# Mutating an antibody Fv against the CUB domain of NAS-29

The binder covered a largely β-stranded surface on the CUB domain of the *Caenorhabditis elegans* zinc metalloproteinase NAS-29, where charged and hydrophobic side chains mingle. No binder was made or assayed; all structures and outcomes were computed.

Target sequence: CGGYLNAEETTRRFDITIRQSTTTRSKTCVYHIKAPEGKRIIIDILKIDSKCIEGCWQDGLELKMKKDFRPVGYRFCCPESSRRKVISEGNMVPFMVFSKEHDFSVSFEYSFVST

Starting Fv: VH: EVQLVESGGGLVQPGGSLRLSCAASGFTFYVFDMNWVRQAPGKGLEWVGEIGTKSRGGTTHYAESVKGRFTISRDDSKNSLYLQMNSLKTEDTAVYYCARTLNIPIIGPDDEWNRDPWGQGTTVTVSS VL: DIVMTQTPLSLSVTPGQPASISCKSSQSLVDSDGYNYLNWVLQKPGQSPQRLIYEASKRDSGVPDRFSGSGSGTDFTLKISRVEAEDVGVYYCMQRLSLTTFGQGTKLEIK

This is the structural model for those sequences.
Amino acid sequence: CGGYLNAEETTRRFDITIRQSTTTRSKTCVYHIKAPEGKRIIIDILKIDSKCIEGCWQDGLELKMKKDFRPVGYRFCCPESSRRKVISEGNMVPFMVFSKEHDFSVSFEYSFVST
Amino acid sequence: EVQLVESGGGLVQPGGSLRLSCAASGFTFYVFDMNWVRQAPGKGLEWVGEIGTKSRGGTTHYAESVKGRFTISRDDSKNSLYLQMNSLKTEDTAVYYCARTLNIPIIGPDDEWNRDPWGQGTTVTVSS
Amino acid sequence: DIVMTQTPLSLSVTPGQPASISCKSSQSLVDSDGYNYLNWVLQKPGQSPQRLIYEASKRDSGVPDRFSGSGSGTDFTLKISRVEAEDVGVYYCMQRLSLTTFGQGTKLEIK
């Protein structure tokens, strides 16, 4: 899992499911969404299926929406997130999908926008 | 710099038709649900209808008072919202506003995208 | 349709004094996502409406902190801790849970 995703003017879809088994340990998948310089990335979170643990410390989606990637990003792991849209500061969004003990799935659409 | 500018208002006789336009600028139009709201002289605000984004189905909804007579459309390529008003009645006399109204704010590192701007309004007078 | 009822419909306040506006909805404005779908909107004389409060209690950017919203479910309140001359206008609550409906409006005037 992991890799680079190119945002376009039209929406693109991203889907991932992390399933746990009796032999599975924690799993983290790291991706980067890229857009042309000067563009921003809009992400429309369509569905999250998870345990909804407070603080999303066990499983979730983490989006790095600022140009400074050092701080912890925005984390989403609860049903209310399935109605949320997120906008980046710059033209790159590092994100990770992680699960320590529970199944986790997320679907979102992404595209780039001006300004 | 975010702007919504309505146009197309005027005087029209009962039973007539009129088409309003709303030109959007300074923001990414296709990301937002759009609304029409009206205000009769000396009265409060009345929601007329909404149109959703294409990515979520482009669905329209209308207030009961205008259902079947008014049609909302959008052209994302022209950053424009439209209201087609047919079978106009004297009670449709009002200032018509277009509004970028979100159900849930967009999350981001700044508040630029978390605003609900309204246009200046355009006046429709239905009178014989 | 969700009916929004505001009280009072008119309010005359001495500058520097507090003001309070109540808004009641005919059904809960909290959805399964925990979100209160209630906004407060101000229309100043001769101007277009502008949002003051969203999610029942969150102030828009640039809105003075003398404005505060509270409440959940069916009962909501907008408070102005110290009314100023620039606060005159008509205040509307509006719900966005199911379609959109406005309260009747509360006209705020200065004594």

HC and LC mark the binder's heavy and light chains, and unmarked residues belong to the target. Numbering is sequential along each chain.

## Step 1

HC p.Arg56Lys replaced a CDR-H2 salt-bridge partner of Asp44, and HC p.Ile107Glu a CDR-H3 residue lying against Tyr74, Phe76, Arg84 and Val86. The starting design was predicted to be matched as a binder and remained the current lead. HC Lys56 made no lasting contact, while HC Glu107 traded packing for a salt bridge to Arg84, perhaps offsetting the losses.

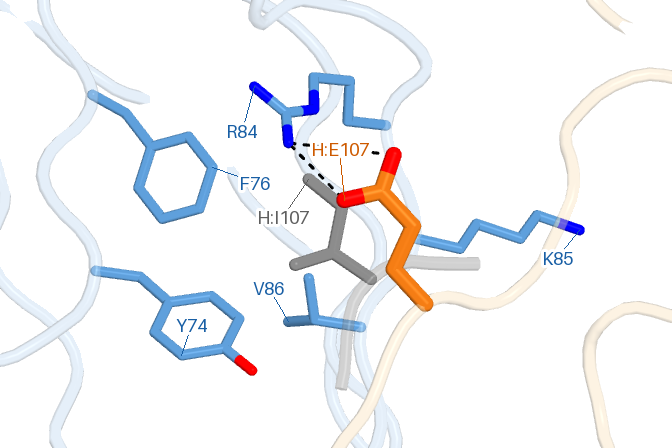
HC p.Ile107Glu (old side chain gray, new orange) beside target Tyr74, Phe76 and Arg84 (blue). These views use one predicted model apiece and draw its polar contacts as dashes; the text goes by what most predictions agree on, which may be fewer bonds.

## Step 2

HC p.Gly52Arg altered a non-contacting position, and HC p.Pro105Leu one that grazed Arg84. Together they likely made a tighter binder, which became the current lead. The pose shifted: HC Leu105 packed against Arg84 and Val86 and, like HC Asn103, paired with the Lys85 backbone. Leucine supplies the amide hydrogen that proline lacks, which may have outweighed placing HC Arg52 near the like-charged Arg83.

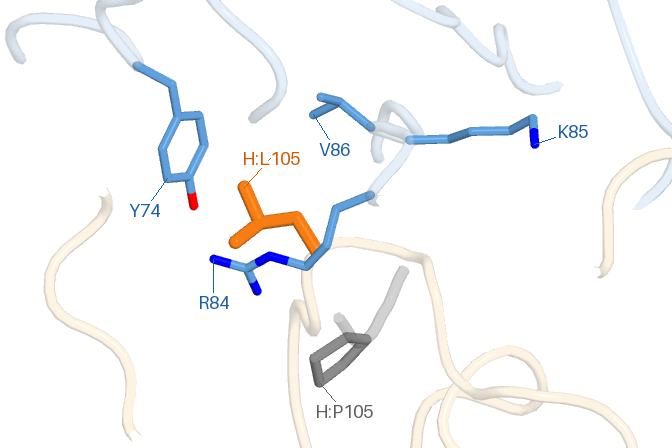
HC p.Pro105Leu with Arg84, Lys85 and Val86, the old binder overlaid on the new pose.

## Step 3

HC p.Thr28Val, HC p.Ser55Met and LC p.Tyr35Met changed residues contacting Val113, Asp44 and Arg84, respectively. The variant's predicted engagement faded. HC Val28 kept its contact, HC Met55 exchanged a hydrogen bond for packing against Thr11, Asp44 and Glu109, and LC Met35 left Arg84. Either loss could have been responsible.

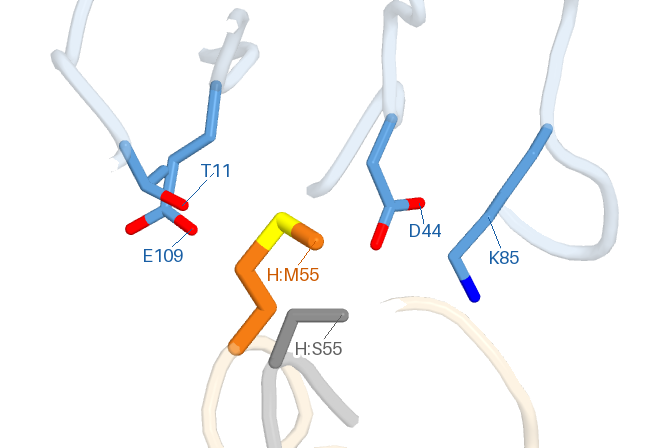
HC p.Ser55Met with Thr11, Asp44 and Glu109.

## Step 4

HC p.Asn103Trp and HC p.Leu105Trp enlarged two backbone partners of Lys85, while LC p.Glu55Tyr changed a residue brushing Arg84. The current lead was predicted to remain the better binder. HC Trp103 kept its pairing, but HC Trp105 reached Tyr74 and Phe76 at the expense of Val86 and the Lys85 bond, suggesting excessive bulk.

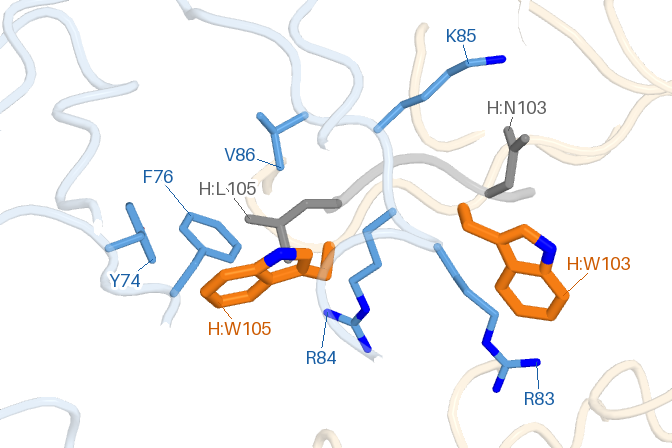
HC p.Leu105Trp and HC p.Asn103Trp with Tyr74, Phe76 and Lys85.

## Step 5

HC p.Ile107His replaced a residue resting on Ile87, and HC p.Asp111Gln the salt-bridge partner of Arg40. The pair likely made the binder looser than the current lead. HC His107 only skimmed Glu89 and HC Gln111 held nothing, so both interactions apparently went uncompensated.

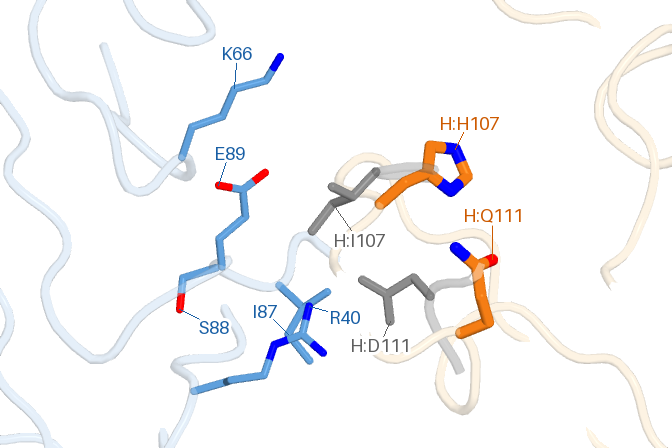
HC p.Ile107His and HC p.Asp111Gln with Arg40, Ile87 and Glu89.

## Step 6

HC p.Ser55Phe, HC p.Ile107Val and LC p.Asp31Ser altered residues that respectively bonded to Asp44, rested on Ile87 and grazed Ser82. Modelled engagement weakened. HC Val107 met Lys66, Tyr74 and Glu89, and LC Ser31 met Glu80. However, HC Phe55 lay against Thr11 without the Asp44 bond, and CDR-H1 lost its bonds to Ser111 and Lys85, plausibly outweighing the new packing.

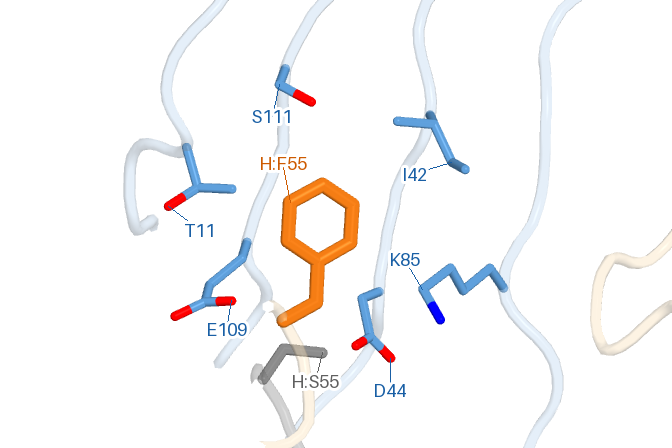
HC p.Ser55Phe with Thr11, Asp44 and Ser111.

## Step 7

HC p.Ile104Tyr changed a residue packed against Lys85 and Ile87, and LC p.Tyr37Asn one hydrogen-bonded to Arg84. The current lead was expected to stay the better binder by far. HC Tyr104 moved from Ile87 toward Arg83 and Arg84, LC Asn37 lost Arg84, and HC Asn103 came unpaired from Lys85. The larger ring may have displaced the loop.

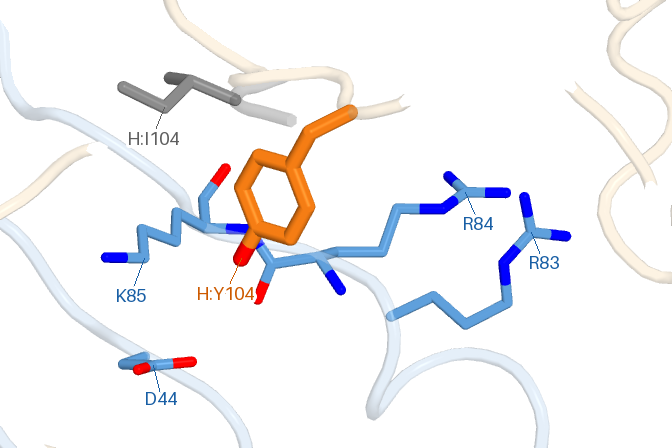
HC p.Ile104Tyr with Arg83, Arg84 and Lys85, the old binder overlaid on the new pose.

## Step 8

HC p.Glu50Tyr altered a non-contacting residue, and HC p.Arg56Gly one that held Asp44 and the Ile45 and Ser82 backbones. They likely loosened binding relative to the current lead. HC Tyr50 gained no contact and HC Gly56 scarcely reached Asp44, so lost polar bonds or added flexibility may have been responsible.

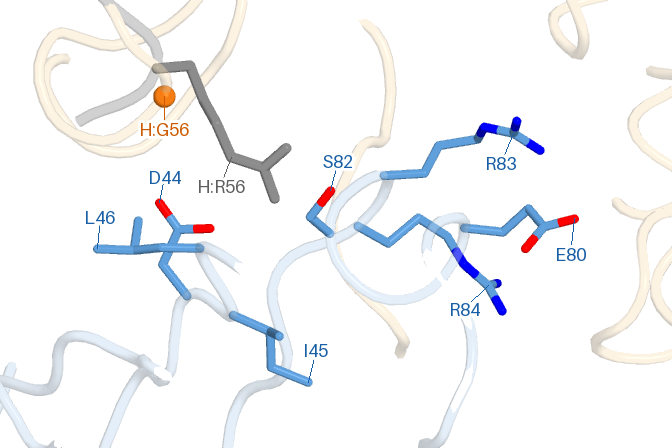
HC p.Arg56Gly with Asp44, Ile45 and Ser82.

## Step 9

HC p.Thr28Ser changed the contact with Val113, HC p.Ile104Tyr that with Lys85 and Ile87, and LC p.Tyr37Phe that with Arg84. Computed engagement declined. In a shifted pose, both new rings leaned on Arg83, HC Ser28 hardly met Val113, and HC Asn103 again lost Lys85. Tyrosine at HC 104 seemed to disturb the strand pairing, although it was never tried alone.

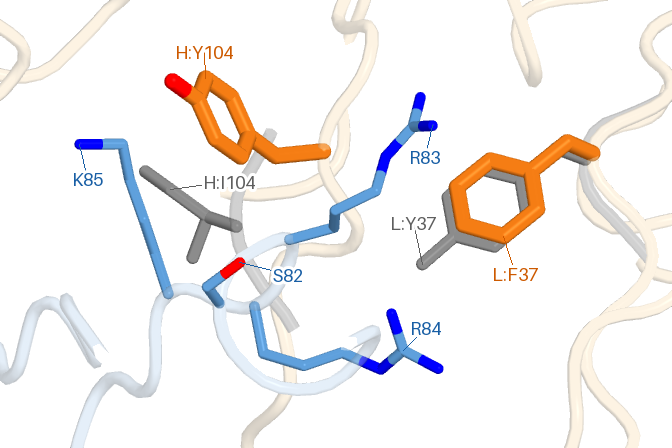
HC p.Ile104Tyr and LC p.Tyr37Phe with Arg83 to Lys85, the old binder overlaid on the new pose.

## Step 10

HC p.Ile106Val and LC p.Leu99Asp changed residues without stable contacts, while HC p.Asp111Glu lengthened the partner of Arg40. Predictions left the current lead as the better binder. HC Val106 and the HC Leu105 backbone gained Ile87, but HC Glu111 lost the salt bridge, suggesting that charge alone could not preserve it. LC Asp99 stayed off the target.

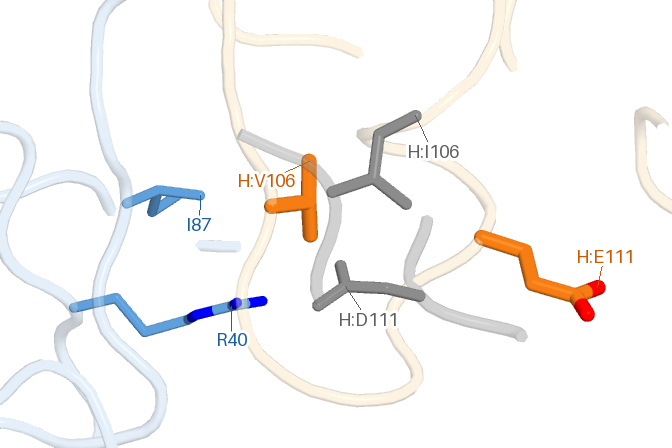
HC p.Ile106Val and HC p.Asp111Glu with Arg40 and Ile87.

## Step 11

HC p.Tyr30Arg, HC p.Arg56His and HC p.Ile107Val replaced partners of Ser111, Asp44 and Ile87, respectively. They likely tightened binding, and the variant became the current lead. HC Arg30 kept Ser111 and added bonds to the Glu9 and Phe112 backbones, while HC His56 hydrogen-bonded to Asp44. HC Val107 nestled against Met65, Lys66 and Tyr74, its backbone bonding to Arg40, Ile87 and Glu89. This wider network presumably outweighed the lost HC Asp111 salt bridge, though no single mutation could be credited.

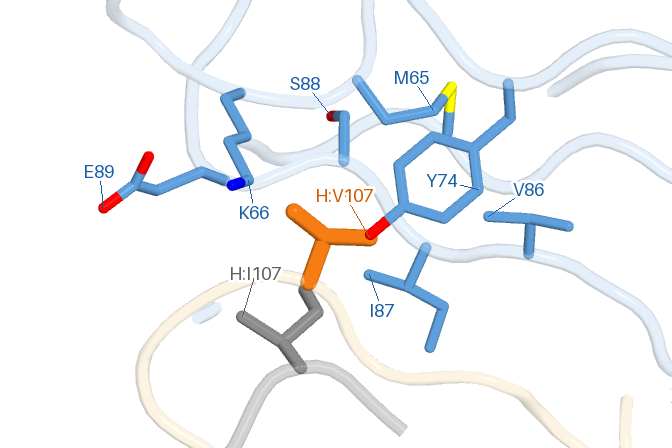
HC p.Ile107Val with Met65, Lys66, Tyr74 and Ile87.

## Step 12

HC p.Arg30Val replaced the partner of Glu9, Ser111 and Phe112, HC p.Ile104Tyr that of Lys85 and Ile87, and HC p.Pro109Glu a residue whose backbone held Arg40. Predicted engagement faded sharply. HC Val30 and HC Glu109 lost contact, HC Tyr104 took over the Lys85 pairing, and the pose shifted. Both the lost anchors and the slipped register probably contributed.

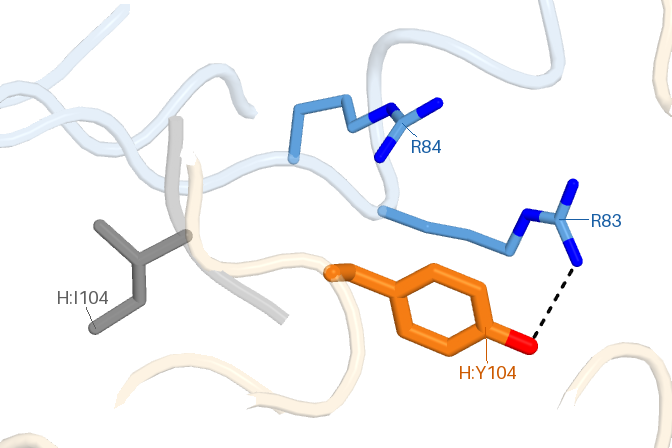
HC p.Ile104Tyr with Arg83 and Arg84, the old binder overlaid on the new pose.

## Step 13

HC p.Asn103Gln altered a residue touching Arg84 and paired with Lys85, and LC p.Tyr37Gln one now only grazing Arg84. The current lead was computed to bind better. HC Gln103 kept the pairing, but neither glutamine held Arg84, and CDR-H3 lost backbone bonds to Ile87 and Arg40, possibly reflecting a poorly seated loop.

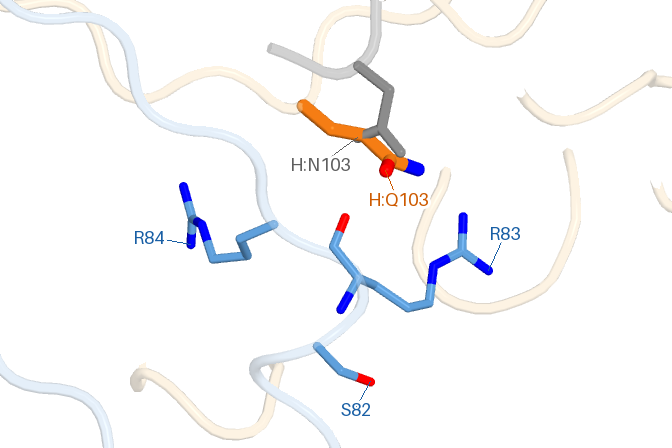
HC p.Asn103Gln with Ser82, Arg83 and Arg84.

## Step 14

HC p.Thr53Pro changed a residue brushing Lys85, while HC p.Leu105Pro and HC p.Val107Ile reverted residues paired along Lys85 to Glu89. The result was likely a far looser binder. The pose shifted, both prolines merely skimmed Lys85, and HC Ile107 resumed its starting contacts. Proline's inability to donate a backbone hydrogen bond at HC 105 probably helped undo the register.

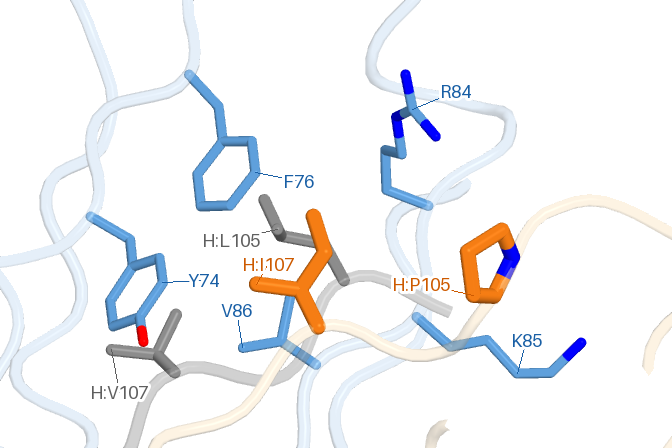
HC p.Val107Ile and HC p.Leu105Pro with Tyr74, Lys85 and Val86, the old binder overlaid on the new pose.

## Step 15

HC p.Ile104Asp replaced packing against Lys85 and Ile87, HC p.Ile106Glu faint contacts with Arg40 and Ile87, and LC p.Tyr37Asp a faint one with Arg84. Modelled engagement diminished. HC Asp104 and HC Glu106 formed salt bridges to Lys85 and Arg83, but the pose shifted, LC Asp37 lost contact and HC Asn103 came unpaired. Complementary charge apparently could not replace the earlier fit.

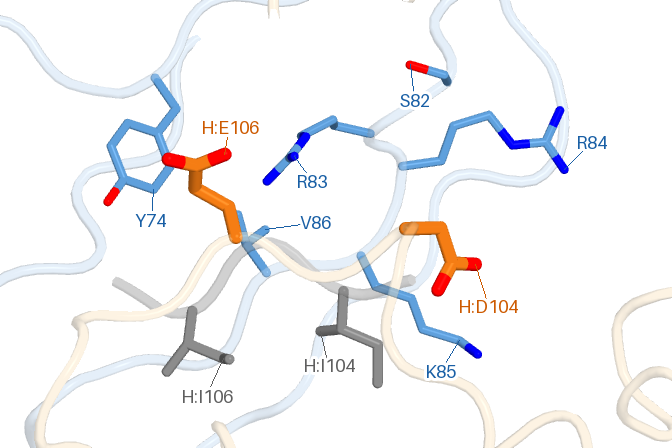
HC p.Ile104Asp and HC p.Ile106Glu with Tyr74, Arg83 and Lys85, the old binder overlaid on the new pose.

## Final design and target preferences

The best design came from step 11 and carried HC p.Gly52Arg and HC p.Pro105Leu together with HC p.Tyr30Arg, HC p.Arg56His and HC p.Ile107Val. It was predicted to bind far better than the start, with moderate confidence in its modelled interface.

Final Fv: VH: EVQLVESGGGLVQPGGSLRLSCAASGFTFRVFDMNWVRQAPGKGLEWVGEIRTKSHGGTTHYAESVKGRFTISRDDSKNSLYLQMNSLKTEDTAVYYCARTLNILIVGPDDEWNRDPWGQGTTVTVSS VL: DIVMTQTPLSLSVTPGQPASISCKSSQSLVDSDGYNYLNWVLQKPGQSPQRLIYEASKRDSGVPDRFSGSGSGTDFTLKISRVEAEDVGVYYCMQRLSLTTFGQGTKLEIK

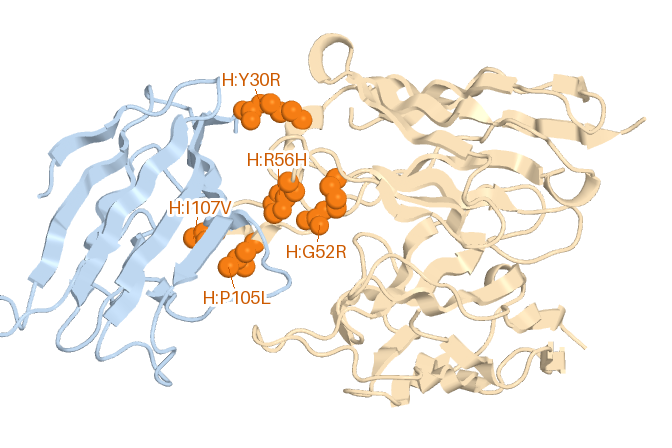
The final complex, with the target pale blue, the binder pale orange and side chains differing from the start as orange spheres.

The predictions favored a CDR-H3 whose backbone paired with Lys85, Ile87 and Glu89, supported by HC Asn103 and by aliphatic side chains: isoleucine at HC 104, leucine at HC 105 and valine at HC 107. Around this core they favored polar anchors, with HC Arg30 reaching Glu9, Ser111 and Phe112, HC Ser55 and HC His56 bonding to Asp44, and LC Asp33 and LC Tyr35 holding Arg84.

Because mutations always came in groups, individual preferences remained inferences. The predictions disfavored proline or tryptophan at HC 105, tyrosine or aspartate at HC 104, large hydrophobic residues at HC 55, glycine at HC 56 and replacement of LC Tyr37. New salt bridges to this basic stretch were not enough by themselves to improve predicted binding.